User: The target is a Bet v I/Major latex protein domain-containing protein from Populus.

Target sequence: MGVITLENEFAVAVAPAKLFKAYCLEIDTLLPKILPEHIKSSEIIEGNGGPGTIRKITFAEGKELSYAKQKIEAIDEENLTYSFSLIEANVWKDAVEKVTYEHKFVPTPEGGSICKRTSTYYIKGDA

Starting binder: MKKKKKKKRKKKIQKILSIIESEMQPIPLGIIYYLSVNDGSPVEEKEIYKLIKESLKQLEKKISKL

In silico complex, binder last:
């Protein structure tokens, strides 16, 4: 079994609480509006938006990734962290066990944010 | 025989993970861009893919080391 971790940081001129609210709390209403060429729909199919909630994202027609189900692992509004895992996706077949995403929104002195994102891919072994 | 199967498996893994990374990462970046521009217009997909190009390159590199 292989594990691949990617770490990314994005500095932006948007306050951390505003990013957290949009990405973690309002994503189902925002996503089809702001990325209509990419996202067909995003909806909660189980749970109430807290940890354990299952969200199904349906991607636009023609995308090889046609849907993904994500499970919210943690939401911490006080510390502005958010993590979820992908538990199902049409493309990963026998190659992927799961993917996890961790986010932290850090204030900058200028009033903006650094969004720190960690993606971890858990890869199934054939042996 | 083992080298051929290992190379084929790496290509399969690279394809699958590249699809996931290229379609999932635009979600946070799209929201960031939308809030930054503050004019209410939808985000163009091409602009988002420009931003993730380096991330996809790093993913490919790490897969090659499996």

Reply: All the structures and binding outcomes discussed here are computed, with none measured experimentally.

User: What does the binder edit Q58Y do?

Reply: Q58, in the binder's second helix, only grazes target L6. Predicted affinity is essentially unchanged. Tyrosine just brushes target L6 and E7, so its ring seems to find little to rest on. An edit is kept only if it improves the prediction, so the starting binder remains the working design.

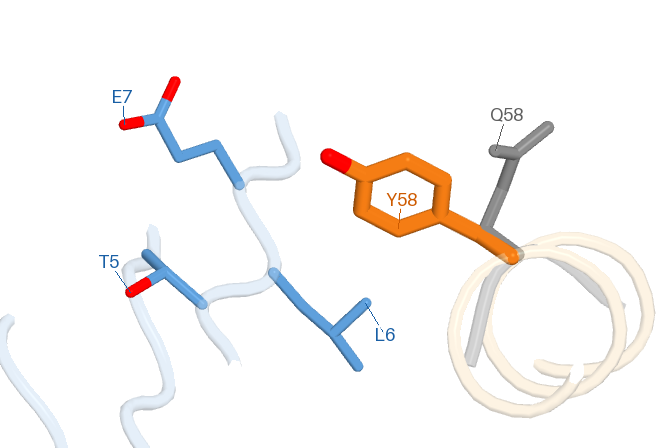
Q58Y beside target T5, L6 and E7, with the old side chain gray, the new one orange and the target residues blue. Only one of the repeated predictions is pictured each time, with dashes for its possible hydrogen bonds; the discussion ignores those that don't recur across predictions.

User: What about M24L, in the first helix?

Reply: M24 lies against target L65, F84, L86 and Y101. The two designs are level by the score. Leucine trades target F84 for F59 and keeps the rest, suggesting that either hydrophobic side chain suits this patch. M24 stays.

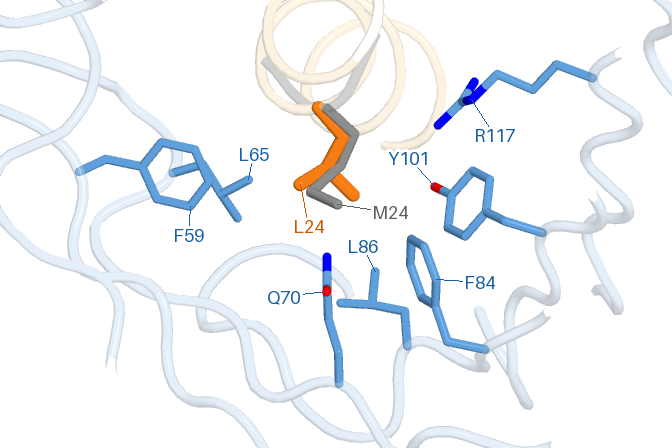
M24L among target F59, L65, Q70, F84, L86, Y101 and R117.

User: And removing a side chain with Q58G?

Reply: The glutamine has only its glancing contact with target L6. Predicted affinity holds steady, so Q58 stays. Glycine still skims that leucine, and binder E21 gains a salt bridge to target R117. The glutamine side chain apparently contributes little in this pose.

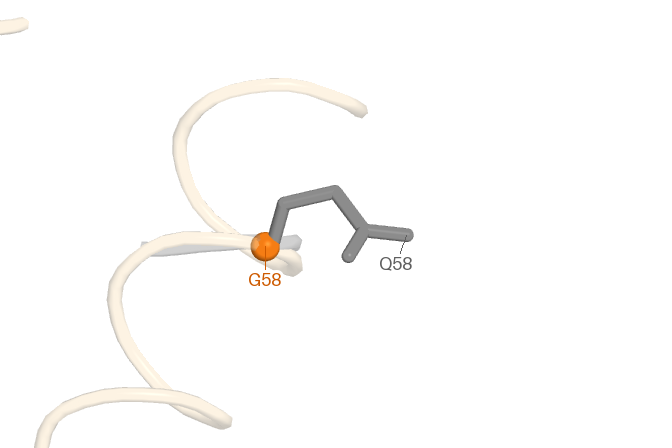
Q58G, with no target residue near enough to draw.

User: How does Y49N fare?

Reply: Y49, in the second helix, lightly touches target K63. The design is comparable by the score and is set aside. Asparagine makes no lasting contact. Binder E45 loses its salt bridge to target K63 while binder L35 reaches target A22, among other shifts that may cancel out.

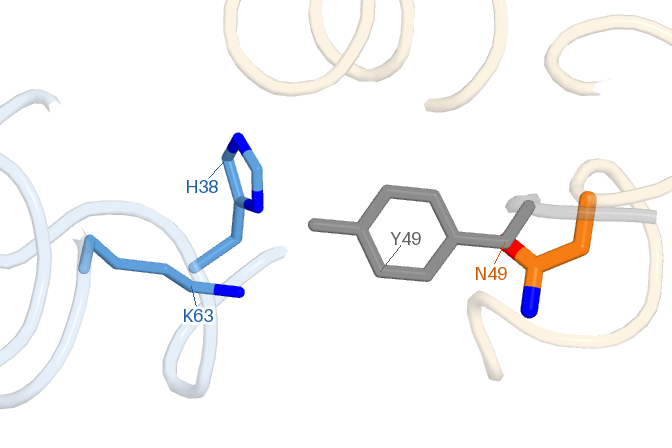
Y49N near target H38 and K63.

User: What happens with I48V?

Reply: I48, also in the second helix, just reaches target L35. There is no real change in predicted affinity, and I48 stays. The shorter valine has no steady contact, but there is probably little to lose here.

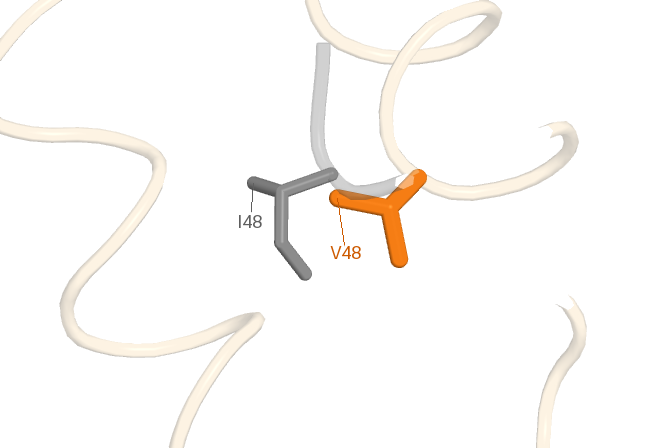
I48V, with the old binder laid onto the new pose and no target residue within drawing range.

User: And E44N, in the loop between the helices?

Reply: E44 grazes target E37. The score cannot separate the designs, so E44 remains. Asparagine loses that contact, while binder E45 gains hydrogen bonds to the target backbone at E37 and H38 and loses its salt bridge to target K63. The exchange may be roughly even.

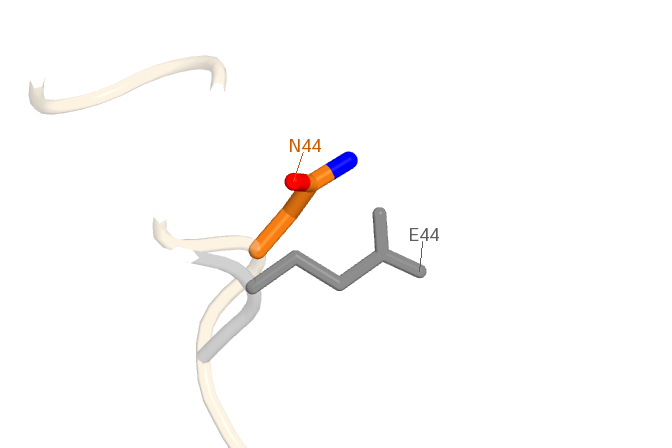
E44N, with no target residue close enough to show.

User: What does I63L do?

Reply: I63, late in the second helix, rests on target I4. Predicted affinity is about the same, and I63 stays. Leucine meets the same residue, suggesting that this hydrophobic contact tolerates either branching pattern.

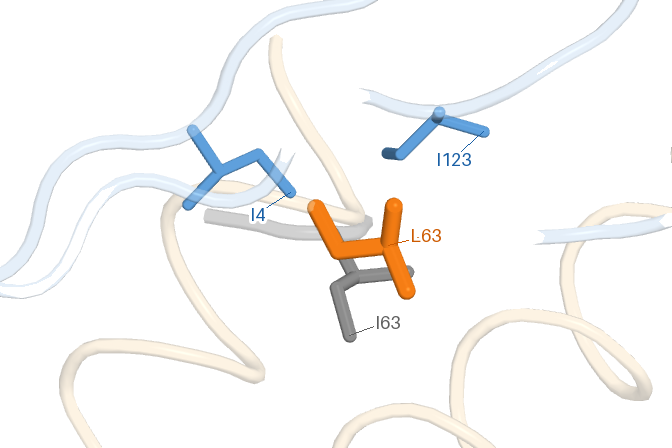
I63L alongside target I4 and I123.

User: How about P42E?

Reply: P42, in the connecting loop, sits against target P36. The result is a tie by the score, so the edit is dropped. Glutamate finds no steady partner, and binder V43 loses its backbone hydrogen bond to target I34. New salt bridges, from binder E21 to target R117 and binder E23 to target K63, may compensate.

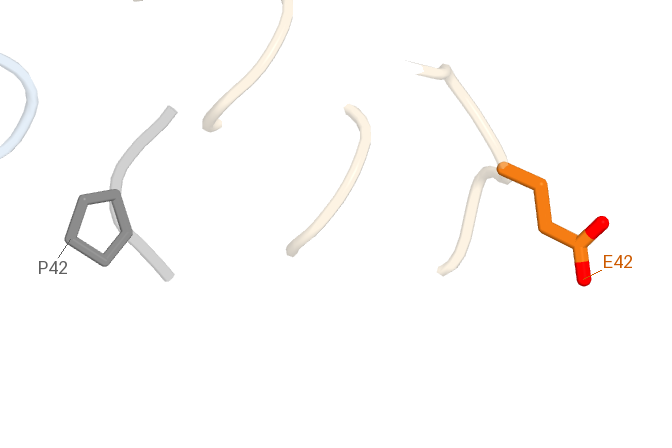
P42E, with the old binder overlaid on the new pose and no target residue near enough to draw.

User: And next door, S41K?

Reply: S41 has no steady contact with the target. Predicted affinity increases, and S41K enters the working design. Lysine lies against target A13, while the binder's loop lets go of target P36 and its backbone hydrogen bond to target I34. Binder E21 gains a backbone hydrogen bond to target Y121, and binder E23 a salt bridge to target K63. Both also appear with P42E without benefit, so the likelier explanation is that the long lysine helps the loop settle in a different place.

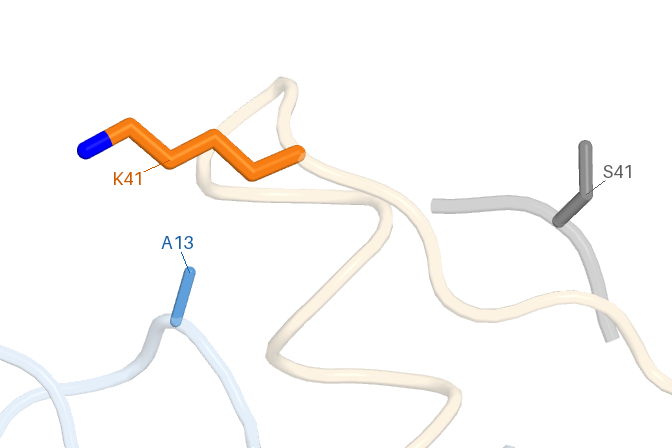
S41K beside target A13, with the old binder laid onto the new pose.

User: What does Q58K do on that background?

Reply: Q58 now rests on target L6 and hydrogen-bonds to the backbone of target E7. The design is inferior by the score and is discarded. Lysine keeps the hydrogen bond but loses the L6 contact. Binder E21 also loses target L6, along with its backbone hydrogen bond to target Y121. Position 58 may be more sensitive now that it is engaged, since tyrosine and glycine are tolerated in a design where it hardly meets the target.

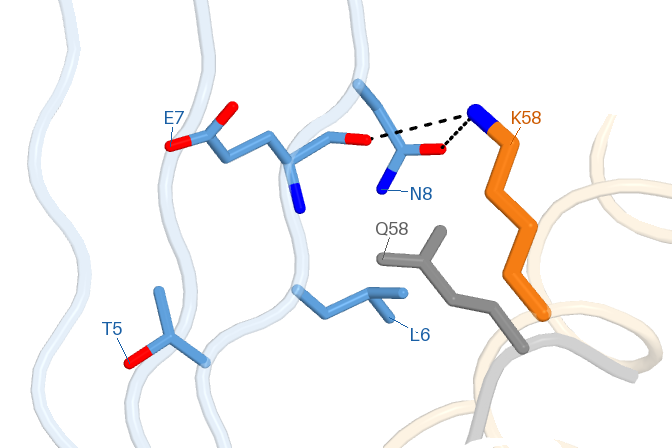
Q58K along target T5, L6, E7 and N8.

User: What about P26R?

Reply: P26, within the first helix, touches target H38. This design is superior by the score, so P26R joins S41K. Arginine keeps the contact and adds a hydrogen bond to that histidine, while binder E21 gains one to target S119. These bonds may explain the gain, as may removing a proline, which interrupts a helix's backbone hydrogen bonding.

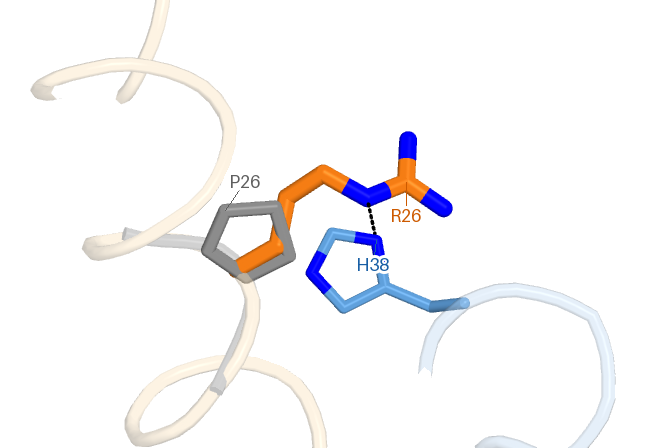
P26R next to target H38.

User: How does L29F compare?

Reply: L29, in the first helix, leans on target F10. Predicted affinity decreases, so leucine stays. Phenylalanine still meets target F10, but binder Q25 slips off target R117 and binder K41 off target A13. The larger ring may push the surrounding interface out of place.

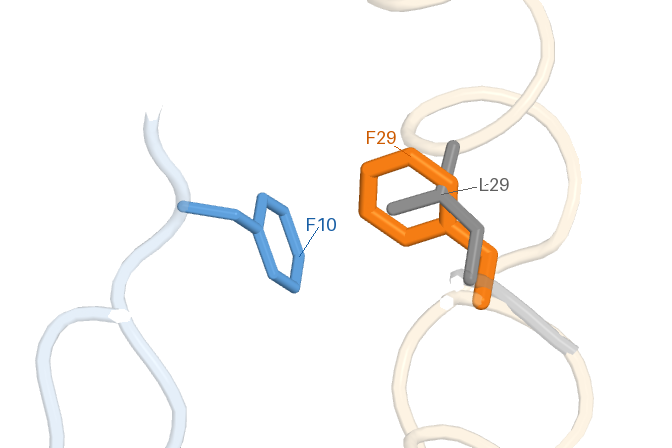
L29F next to target F10.

User: And I13V?

Reply: I13, earlier in that helix, contacts target I123. Predicted affinity hardly moves, and the edit is not kept. Valine holds the same contact, so the extra carbon of isoleucine seems dispensable.

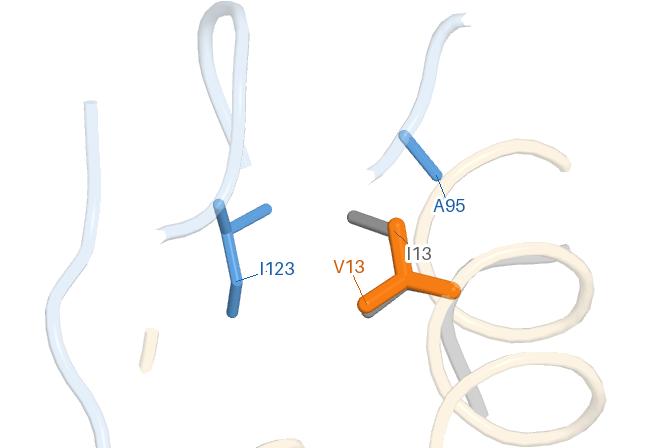
I13V near target A95 and I123.

User: What about the same swap in I20V?

Reply: I20, in the first helix, sits against target V91 and Y121. The designs are equivalent by the score, leaving I20 in place. Valine retains only target Y121, and binder I19 loses target L65. The contacts do not explain why these losses go unpenalized.

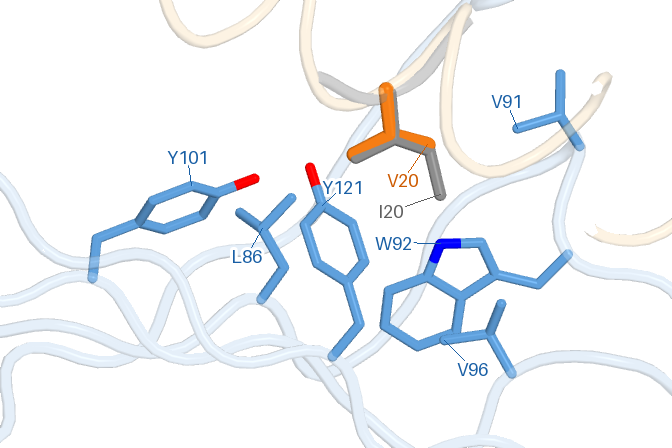
I20V among target L86, V91, W92, V96, Y101 and Y121.

User: What happens with L17H?

Reply: L17, on the same helical face, nestles against target Y121 and I123. The edit decreases predicted affinity and is rejected. Histidine keeps only target Y121, and binder E21 loses its interactions with target L6, R117 and S119, though other first-helix residues gain contacts. A polar ring probably fits this hydrophobic spot less well and shifts the helix.

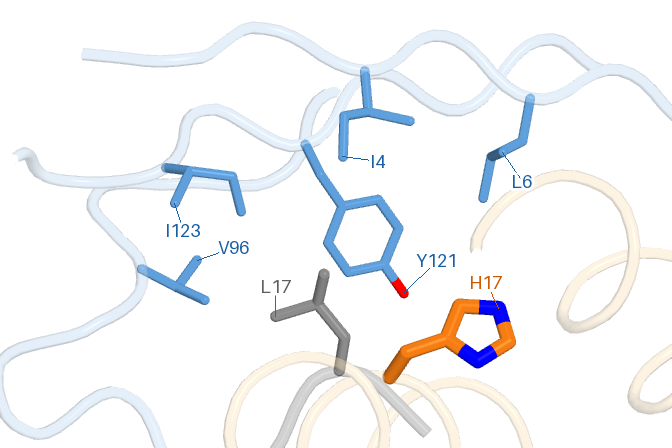
L17H with target I4, L6, V96, Y121 and I123.

User: How about E23P?

Reply: E23, in the first helix, hydrogen-bonds to target H38 through both backbone and side chain, forms a salt bridge with target K63 and touches target L65. By the score, the proline design is inferior, so E23 stays. Proline rests on target F59 and L65 but makes none of those polar interactions. Their loss is a likely cause, perhaps compounded by strain in the helix.

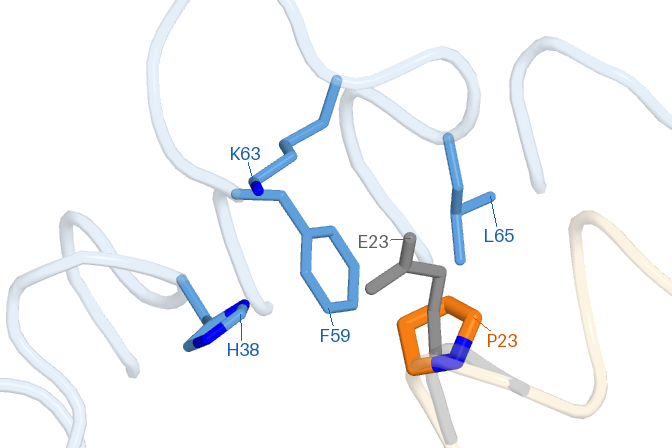
E23P among target H38, F59, K63 and L65.

User: And L51Q?

Reply: L51, in the second helix, lies against target F10. With glutamine, predicted affinity increases, and L51Q is added to the working design. The contact with target F10 persists. Binder Q25 now hydrogen-bonds to target R117 and S119, and binder I19 regains target V91, although binder E21 loses its salt bridge to target R117. Glutamine makes no hydrogen bond to the target itself, so it may help indirectly by letting nearby polar groups rearrange.

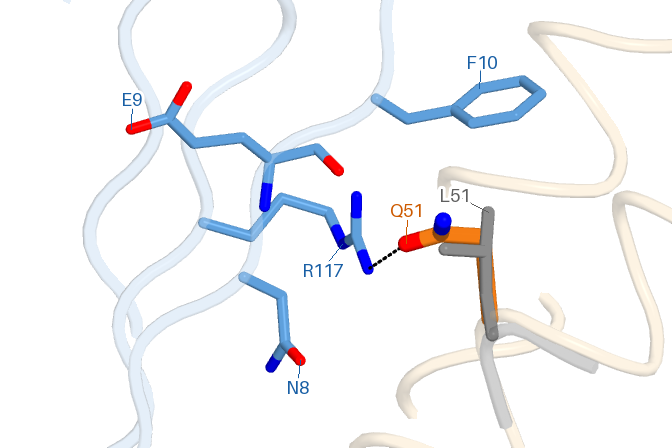
L51Q near target N8, E9, F10 and R117.

User: What does L56V do?

Reply: L56, in the second helix, makes no lasting target contact. The design is on a par by the score, so L56 stays. Valine makes none either, which probably explains the tolerance, despite some shifts in packing elsewhere.

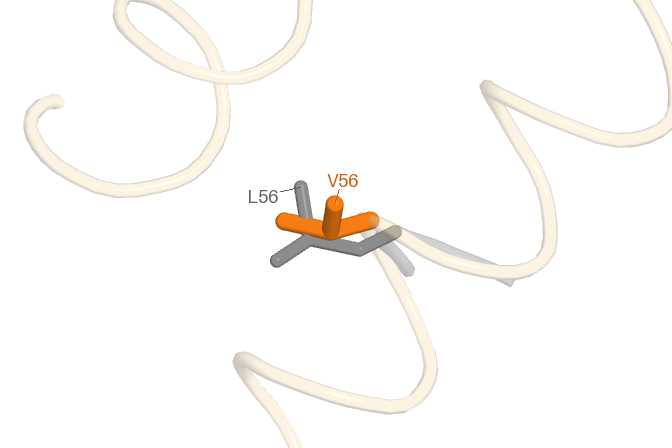
L56V, with no target residue within drawing range.

User: And I19K?

Reply: I19, in the first helix, touches target E64, L65 and V91. Predicted affinity remains much the same, and I19 is retained. Lysine forms a salt bridge with target E64 but gives up the other contacts, plausibly an even trade of hydrophobic packing for charge pairing.

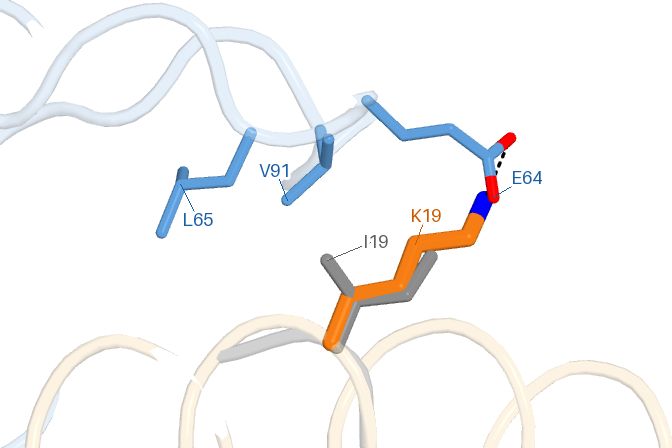
I19K beside target E64, L65 and V91.

User: Which design is best overall?

Reply: The working design carrying S41K, P26R and L51Q. It is far superior to the start by the score, and its interface is predicted with confidence.

Final binder: MKKKKKKKRKKKIQKILSIIESEMQRIPLGIIYYLSVNDGKPVEEKEIYKQIKESLKQLEKKISKL

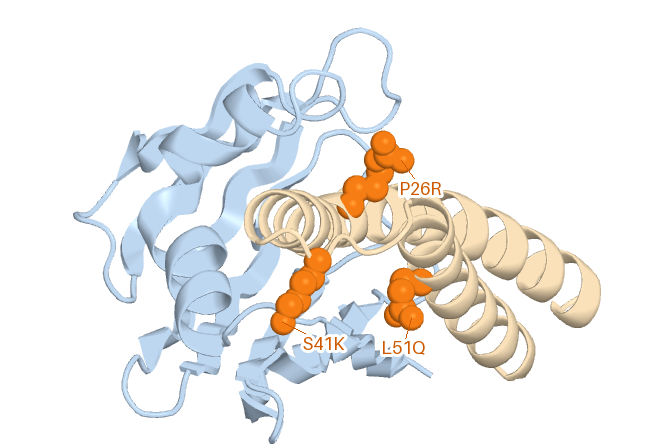
The whole final complex, with the target pale blue, the binder pale orange and the side chains changed by S41K, P26R and L51Q as orange spheres.

User: What does this target want from a binder?

Reply: The predictions favor a long first helix with a hydrophobic face. Binder I13, I16, L17 and I20 cover the patch around target V91, W92, Y121 and I123, and binder M24 meets target F84, L86 and Y101. Farther along, binder I27, P28 and I31 gather around target Y23, while binder I32 and L35 reach target F10, V12, V14 and L19. Several of these positions are never edited, so their roles rest on modelled contacts alone.

Polar side chains complete that helix. Binder E21 and Q25 hydrogen-bond along the target strand bearing R117, S119 and Y121, and binder E23 engages target H38 and K63. Binder R9, K12 and D39 pair with target D126, D94 and K18, respectively. Arginine is favored over proline at binder position 26, although in the final model it rests on target H38 without the hydrogen bond and lies near the like charge of target K63.

Beyond that helix, the predictions favor lysine at binder position 41, against target A13, and glutamine at 51, against target F10. Binder S55, Q58, L59, K62 and I63 then follow the target strand from N8 to I4.

Conservative hydrophobic swaps at binder positions 13, 20, 24 and 63 leave predicted affinity about the same. The predictions argue against histidine at 17, proline at 23, phenylalanine at 29 and lysine at 58 once that position is engaged.